Minibinder variants against Schistocerca eukaryotic translation elongation factor 1 epsilon-1

The site on Schistocerca eukaryotic translation elongation factor 1 epsilon-1 poses a mixed chemical problem. Its helices display aromatic and aliphatic side chains among charged ones, so a binder must cover nonpolar surface without stranding charges away from water.

Target sequence: MVLCDENRLRQLCRSLGVETRNLKSDAGGNVTISASDLSNGRLPDELVTGFGTIALSLAKKADNSLLGKTAEEEACVRQWVEYAVCYINLLDSPGVQQRVLKELNSFLADKTFFVSYHQTLVDKMYYHLLYDVMSSLTFQEKEQYVHLSRWYNHLQQDTKLRQNNKLIMFSRRLLYV

Starting minibinder, 71 residues: GLAELARRLIAELERLGFPFLADFGQRRLDAYRDADDPEEKAERRRILTAFYRVMSAIAKRRRARREAARS

Co-folded model of the target and the binder:
């Protein structure tokens, strides 16, 4: 099973405030959308394929600053989008999950957000991609991945990003109040 | 050259605790080395160069954080 799917793009679109009526999965399981949907009808009805390409296009449609404001930030955004397709996509494998979570935790040790001092597409996309995994972690595991947990907990306070998702609990002490 | 620079960066990413970013770099390095068609090789070179520039900055920041934590 792959996490970078149609449903995750629909969740992302709701958080971005972008309509995606014609998001589909092709026969090979790849996510597709028409170029006309991305351009509000200006471009011909050709298919754009691929989770990463579509996510970048949707962010550009919603707010171009989500793609980064400098060339370096834009390169970082594109690298992390591709990282998601390559590795986050496989999080339903326990061996992959542990190693990815450890790496993300290490990366976030000195960062508020992945790319910038503000949320970019990477933070919003990863919030939705990681929701099921973060929800399934024990409190011990959340403490083990302390930086990842801090970052996720901070993001979920953004109600536009979280939408209808339940708050994930990161502290046992709140359960006893 | 680029390939040797990338190889050294990949090894450093491993040491700094970024094994999947290192694997990502290795895939890009292998794709560049394995490309025979001149146009494909140029594109693979461009991709590897972009990876190198971004990840060099990340590795530099991680080294600086580790140095500061020791003092």
């Amino acid at each position: 099973m792959v996490l970078c799917d149609e449903n995750r793009l629909r969740q992302l679109c709701r958080s971005l405030g972008v309509e995606t009526r014609n998001l589909k999965s092709d026969a090979g399981g790849n996510v597709t959308i028409s170029a006309s949907d991305l351009s509000n009808g200006r471009l011909p009805d050709e298919l754009v394929t691929g989770f990463g390409t579509i996510a970048l296009s949707l962010a550009k449609k919603a707010d171009n600053s989500l793609l980064g404001k400098t060339a370096e930030e834009e390169a970082c955004v594109r690298q992390w989008v591709e990282y998601a397709v390559c590795y986050i996509n496989l999080l339903d494998s326990p061996g992959v999950q542990q190693r990815v979570l450890k790496e993300l935790n290490s990366f976030l040790a000195d960062k508020t957000f992945f790319v910038s001092y503000h949320q970019t597409l990477v933070d919003k996309m990863y919030y939705h991609l990681l929701y099921d995994v973060m929800s399934s972690l024990t409190f011990q595991e959340k403490e083990q991945y302390v930086h990842l947990s801090r970052w996720y907990n901070h993001l979920q306070q953004d109600t536009k990003l979280r939408q209808n998702n339940k708050l994930i609990m990161f502290s046992r002490r709140l359960l006893y109040v | 050259g680029l390939a040797e620079l990338a190889r050294r960066l990949i090894a450093e990413l491993e040491r700094l605790g970024f094994p999947f970013l290192a694997d990502f770099g290795q895939r890009r390095l292998d794709a560049y080395r394995d490309a025979d068609d001149p146009e494909e090789k140029a594109e693979r070179r461009r991709i590897l160069t972009a990876f190198y520039r971004v990840m060099s900055a990340i590795a530099k920041r991680r080294r600086a954080r580790r140095e500061a934590a020791r003092s």

All structures and effects on binding here come from computational prediction, not laboratory measurement. Each candidate mutates the parent sequence, meaning the best binder so far.

Candidate 1. The predicted effect of G17L on binding is detrimental. Binder Gly17 sits in a loop, grazing target Glu103 and Ser106, and the leucine variant cannot be placed reliably. The loop may need glycine's flexibility or small size.

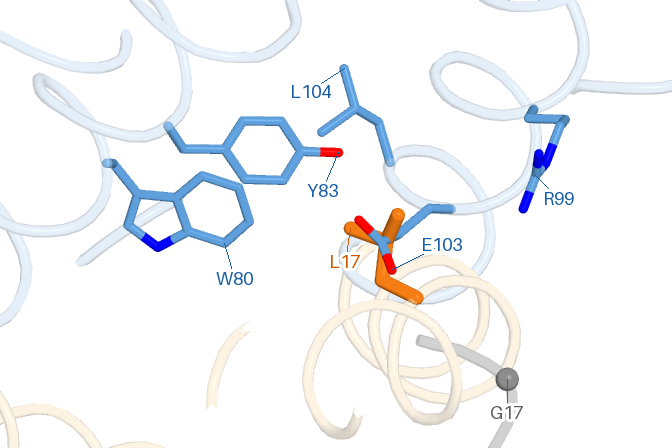
G17L laid onto the parent pose near target Trp80, Tyr83 and Glu103, with the old side chain gray, the new one orange and target residues blue. Only one of the repeated predictions is pictured each time, with dashes for its possible hydrogen bonds; only those that persist from model to model count as bonds in the text.

Candidate 2. With R62E, the modelled interaction is reinforced. In binder helix 3, Arg62 only brushes target Ser106 and Ala109, whereas Glu62 brushes target Lys102. An acid plausibly suits that lysine, although binder Arg66 now also approaches it, and binder Val54 leaves target Gln79. R62E is carried forward.

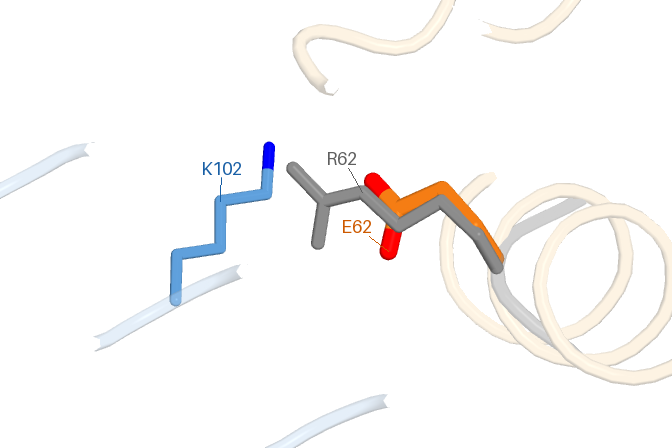
R62E beside target Lys102, with the old binder laid onto the new pose.

Candidate 3. For F18H, the computed binding outlook is negative. Binder loop residue Phe18 rests against target Lys102, Glu103 and Ser106, and histidine loses the serine. Binder Met55 gains target Trp80 and binder Glu62 hydrogen-bonds to the serine, but apparently neither compensates for the smaller, more polar ring.

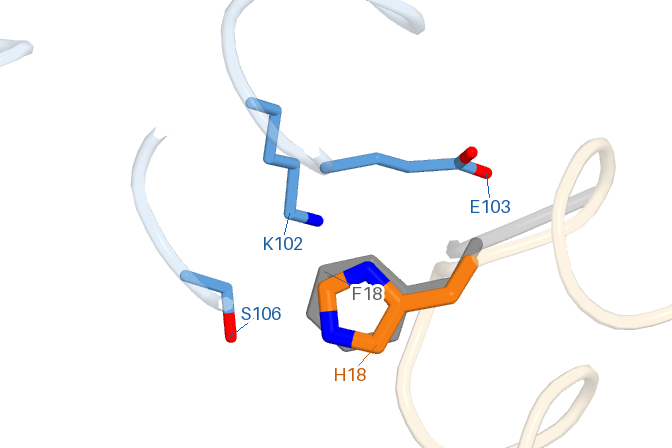
F18H with target Lys102, Glu103 and Ser106.

Candidate 4. The sequence containing F18K is predicted to bind far more loosely. No dependable pose emerges. Lysine removes the ring and could repel target Lys102; together with histidine, it suggests that this loop position prefers a broad nonpolar face.

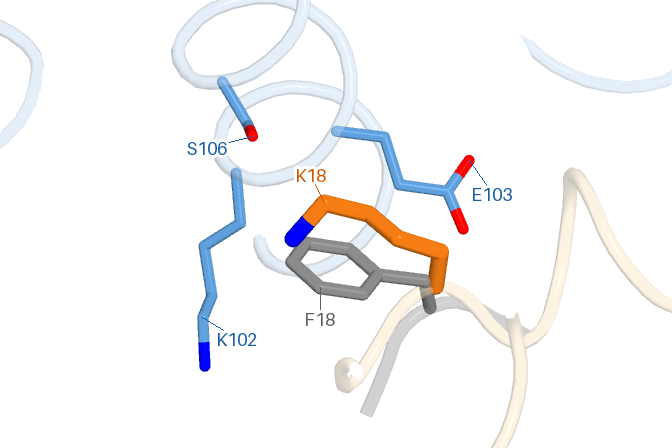
F18K with target Lys102, Glu103 and Ser106.

Candidate 5. Predicted binding by the P19A and F20W variant trails the parent sequence by a wide margin. In binder helix 2, Pro19 meets target Arg99, while Phe20 nestles among target Tyr83, Tyr87, Val96, Arg99, Val100 and Glu103. The variant's placement is uncertain. Tryptophan may be too bulky, or proline may shape the helix start.

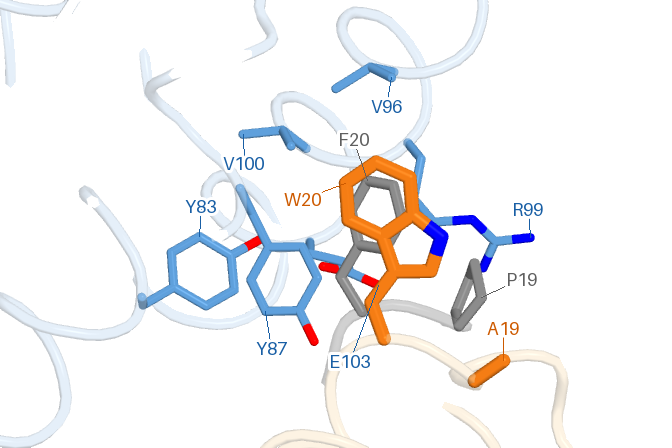
P19A and F20W with target Tyr83, Tyr87, Arg99 and Val100.

Candidate 6. The computed effect of I47Q on binding is neutral. Ile47 of binder helix 3 lies against target Ala75, which glutamine scarcely reaches. That contact seems to contribute little, and the parent sequence stands.

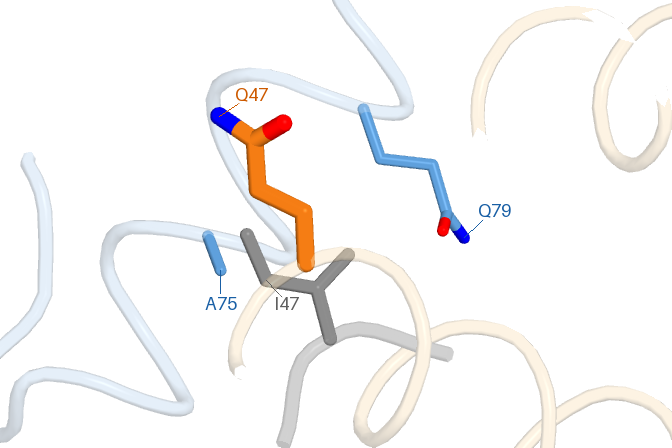
I47Q with target Ala75 and Gln79.

Candidate 7. With F20G, predicted binding strength is essentially undisturbed, but the pose changes. The ring's pocket contacts vanish, and the backbone of binder Gly20 hydrogen-bonds to target Glu72 instead of Glu103. The tie therefore says little about the ring's value in the original pose, and the mutation is not kept.

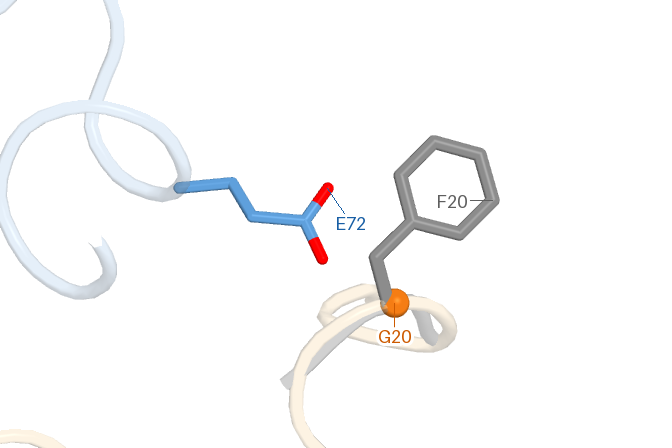
F20G near target Glu72, with the old binder laid onto the new pose.

Candidate 8. For F24T with R61T, the modelled binding outlook is neutral. Binder Phe24, in helix 2, covers target Gln79, Glu82 and Tyr83; threonine keeps only Gln79. In helix 3, binder Thr61 gives up arginine's contacts, including a salt bridge to target Asp110. New packing may offset this, as binder Leu21 and Met55 reach target Trp80 and binder Arg46 reaches target Ala71. Neither mutation is retained.

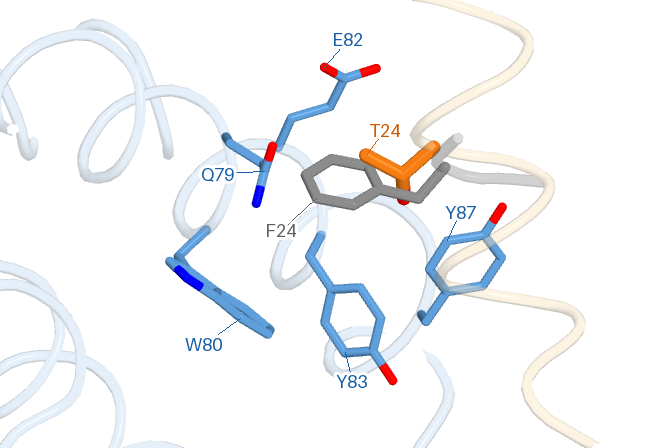
F24T with target Gln79, Glu82 and Tyr83.

Candidate 9. The sequence containing R61H is expected to bind more loosely. Binder Arg61 pairs with target Asp110, leans on Ala109 and hydrogen-bonds to the Ser106 backbone. Histidine, shorter and mostly uncharged, sustains none of this. Threonine loses these contacts too, so the preceding tie may reflect compensation.

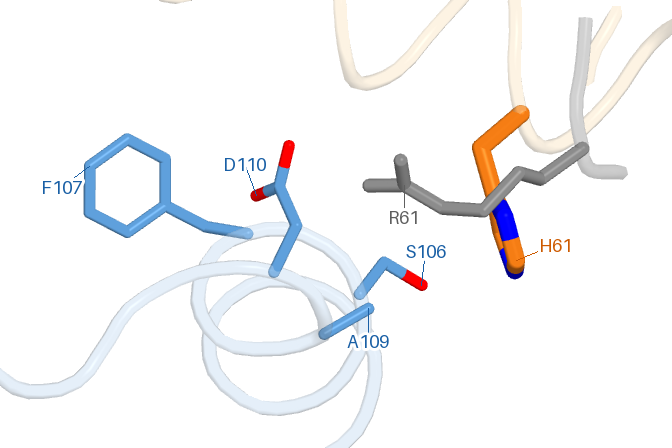
R61H with target Ser106, Ala109 and Asp110.

Candidate 10. The predicted effect of F24L on binding is strongly favorable. Leucine preserves packing against target Gln79, Glu82 and Tyr83, and its backbone adds a hydrogen bond to target Tyr87. Binder Met55 also meets target Trp80. A compact hydrophobe may let helix 2 seat better while covering more than threonine can. F24L joins the parent sequence.

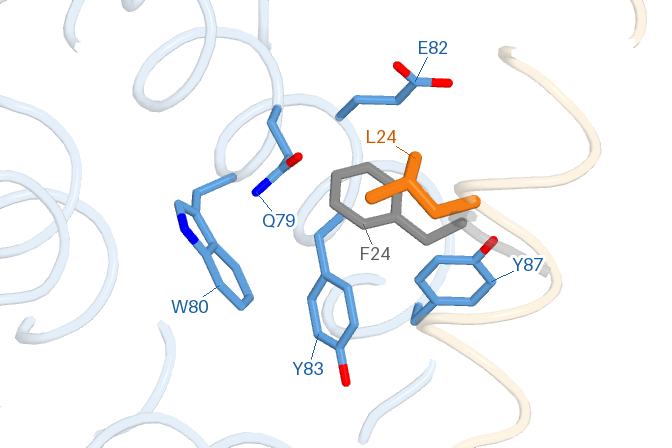
F24L with target Gln79, Glu82, Tyr83 and Tyr87.

Candidate 11. Due to L21N and R28S, the modelled interaction is severely undermined. In binder helix 2, Leu21 contacts target Trp80, Tyr83 and Glu103; asparagine adds a hydrogen bond to the glutamate but abandons both rings. Binder Ser28 loses arginine's salt bridge to target Glu82 and its contact with Gln79. Either mutation could be responsible.

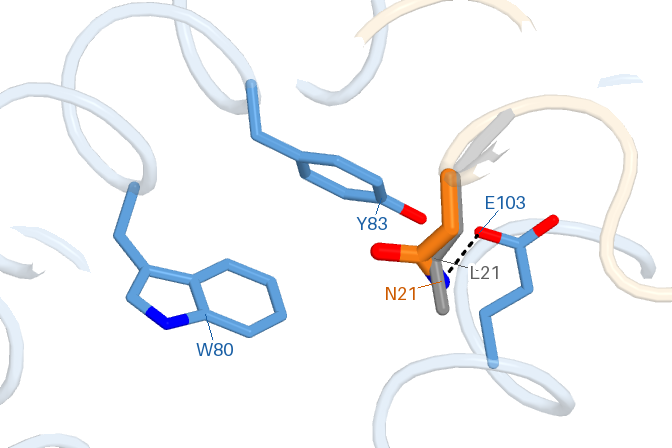
L21N with target Trp80, Tyr83 and Glu103.

Candidate 12. For G17N with R27W, the computed binding outlook is strongly negative. Binder position 17 skims target Lys102 before and after. Binder Arg27, in helix 2, grazes target Glu82, Cys86 and Tyr87, and tryptophan only Glu82. These marginal contacts explain little, though hydrogen bonds lost by binder Leu24 and Arg61 suggest a wider disturbance.

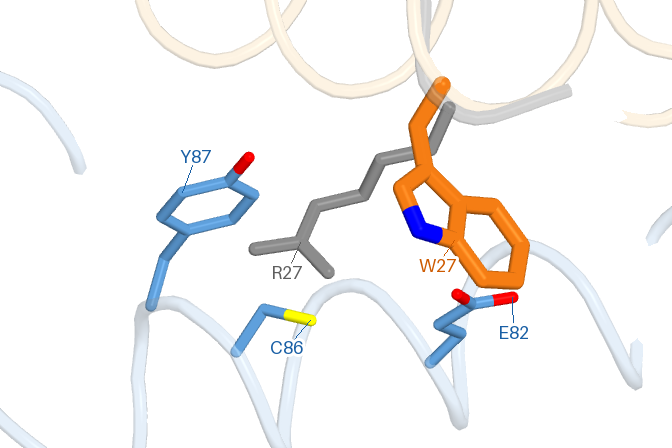
R27W with target Glu82, Cys86 and Tyr87.

Candidate 13. The sequence containing L16Q and F20H binds with roughly unchanged predicted tightness. Position 16, in binder helix 1, loses a faint contact with target Lys102, while binder His20 leaves the pocket for target Glu72. As with glycine, the pose differs, so histidine is no direct substitute for phenylalanine. The parent sequence stays.

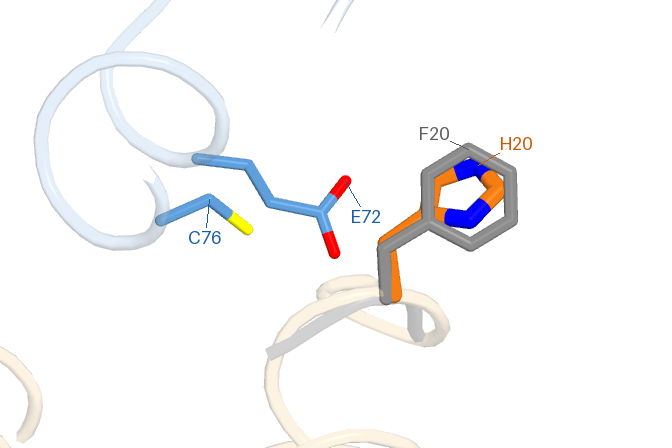
F20H near target Glu72 and Cys76, with the old binder laid onto the new pose.

Candidate 14. Modelled binding by the V54P and I58Y variant falls far behind the parent sequence. Both original residues, in binder helix 3, touch target Phe107. Tyrosine keeps that contact and hydrogen-bonds to its backbone, while proline meets target Cys76 instead. Binder Met55 and Arg61 lose contacts. Proline may distort the helix, but its effect is not isolated.

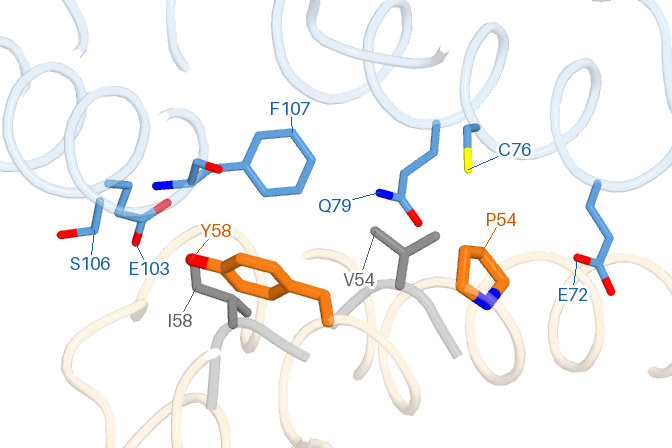
V54P and I58Y with target Cys76, Ser106 and Phe107.

Candidate 15. The predicted effect of L21K on binding is highly detrimental. Binder Leu21 lies against target Trp80, Tyr83 and Glu103, and the lysine variant finds no trustworthy placement. Burying a charge against those rings probably costs more than the nearby glutamate repays.

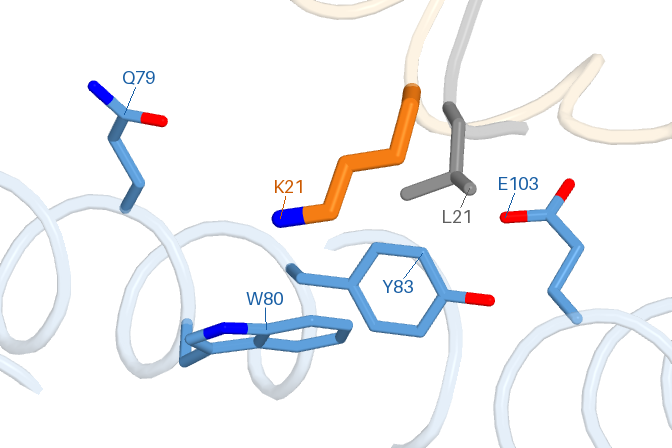
L21K with target Trp80, Tyr83 and Glu103.

Candidate 16. Due to F20A, the computed interaction is greatly undermined. Binder Ala20 keeps its backbone hydrogen bond to target Glu103, but packs only against target Tyr87. Unlike the glycine and histidine variants, this one stays at the pocket, and presumably pays for leaving it underfilled.

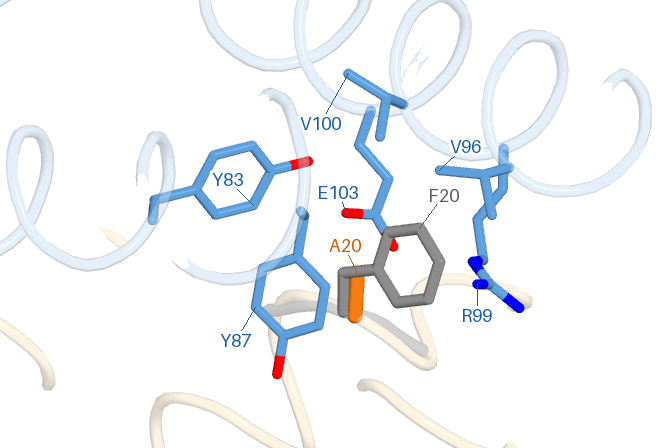
F20A with target Tyr83, Tyr87, Val96 and Val100.

Candidate 17. For I47E with A50V, the predicted binding outlook is positive. In binder helix 3, Ile47 by now has no stable partner, while glutamate just reaches target Arg78. Binder Ala50 grazes target Ala75, whereas valine presses against both Ala75 and Glu72. Fuller packing, charge attraction or both may help. Both mutations are carried forward.

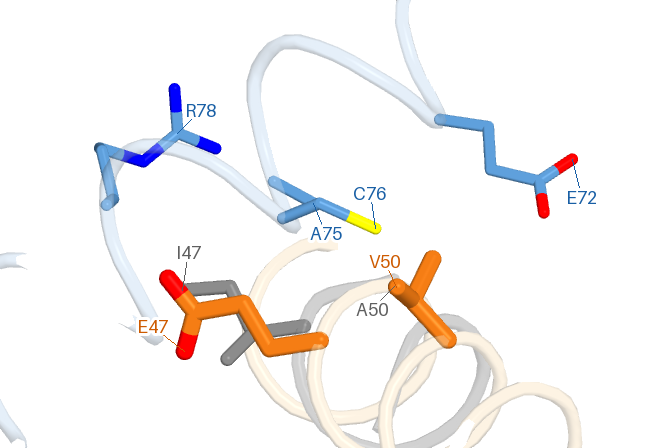
I47E and A50V with target Glu72, Ala75 and Arg78.

Candidate 18. Expected binding by the R28Y and I58F variant surpasses that of the parent sequence. Binder Tyr28 replaces the salt bridge to target Glu82 with a hydrogen bond and lies against Gln79. Binder Phe58 extends isoleucine's coverage of target Phe107 to Ser106. Binder Glu47, Phe51 and Met55 gain contacts, while Leu24, Glu43 and Arg61 shed some. The broader rings may cover the surface better, though neither earns separate credit. Both are kept.

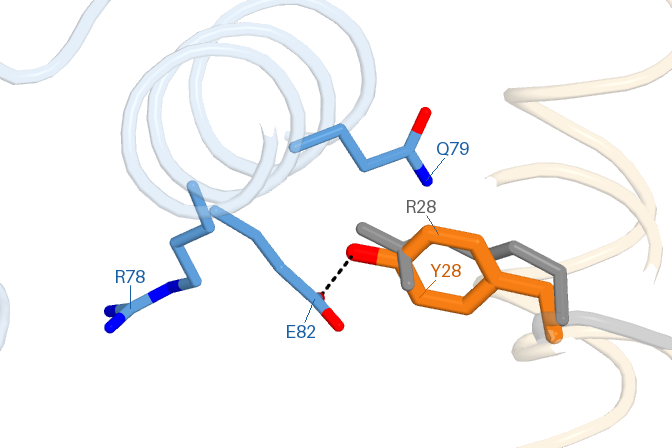
R28Y with target Arg78, Gln79 and Glu82.

Candidate 18 is the best overall, combining F24L, R28Y, I47E, A50V, I58F and R62E. Its interface is confidently modelled, and its predicted binding far exceeds that of the start.

Final sequence: GLAELARRLIAELERLGFPFLADLGQRYLDAYRDADDPEEKAERRRELTVFYRVMSAFAKRERARREAARS

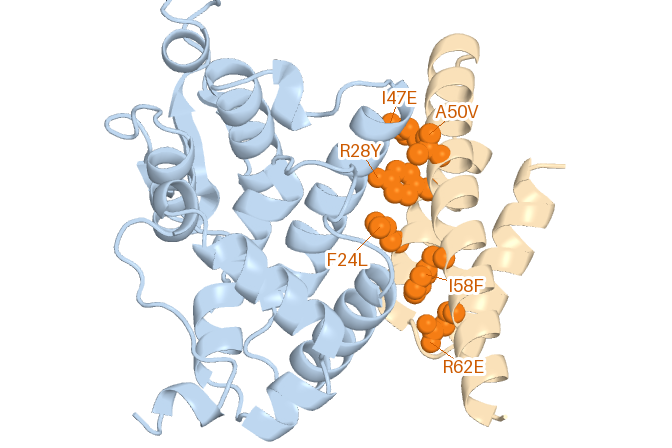
The final complex, with the target pale blue, the binder pale orange and side chains that differ from the start as orange spheres.

The predictions favor a nonpolar center on the binder: Phe18 against target Lys102, Glu103 and Ser106, Phe20 in the pocket lined by target Tyr83, Tyr87, Val96 and Val100, Leu21 on target Trp80, and Leu24 beside target Glu82 and Tyr83. Along helix 3, they favor binder Val54, Met55 and Phe58 around target Phe107. At the edges, they favor binder Arg61 paired with target Asp110 and an acid at binder position 62. Binder Glu47 with Val50, and Tyr28 with Phe58, are supported only as pairs.

The predictions disfavor lysine at binder positions 18 and 21, histidine at 18 and 61, leucine at 17 and alanine at 20, where glycine and histidine accompany a different pose. Paired mutations also cast doubt on asparagine at 17 or 21, tryptophan at 20 or 27, and proline within helix 3.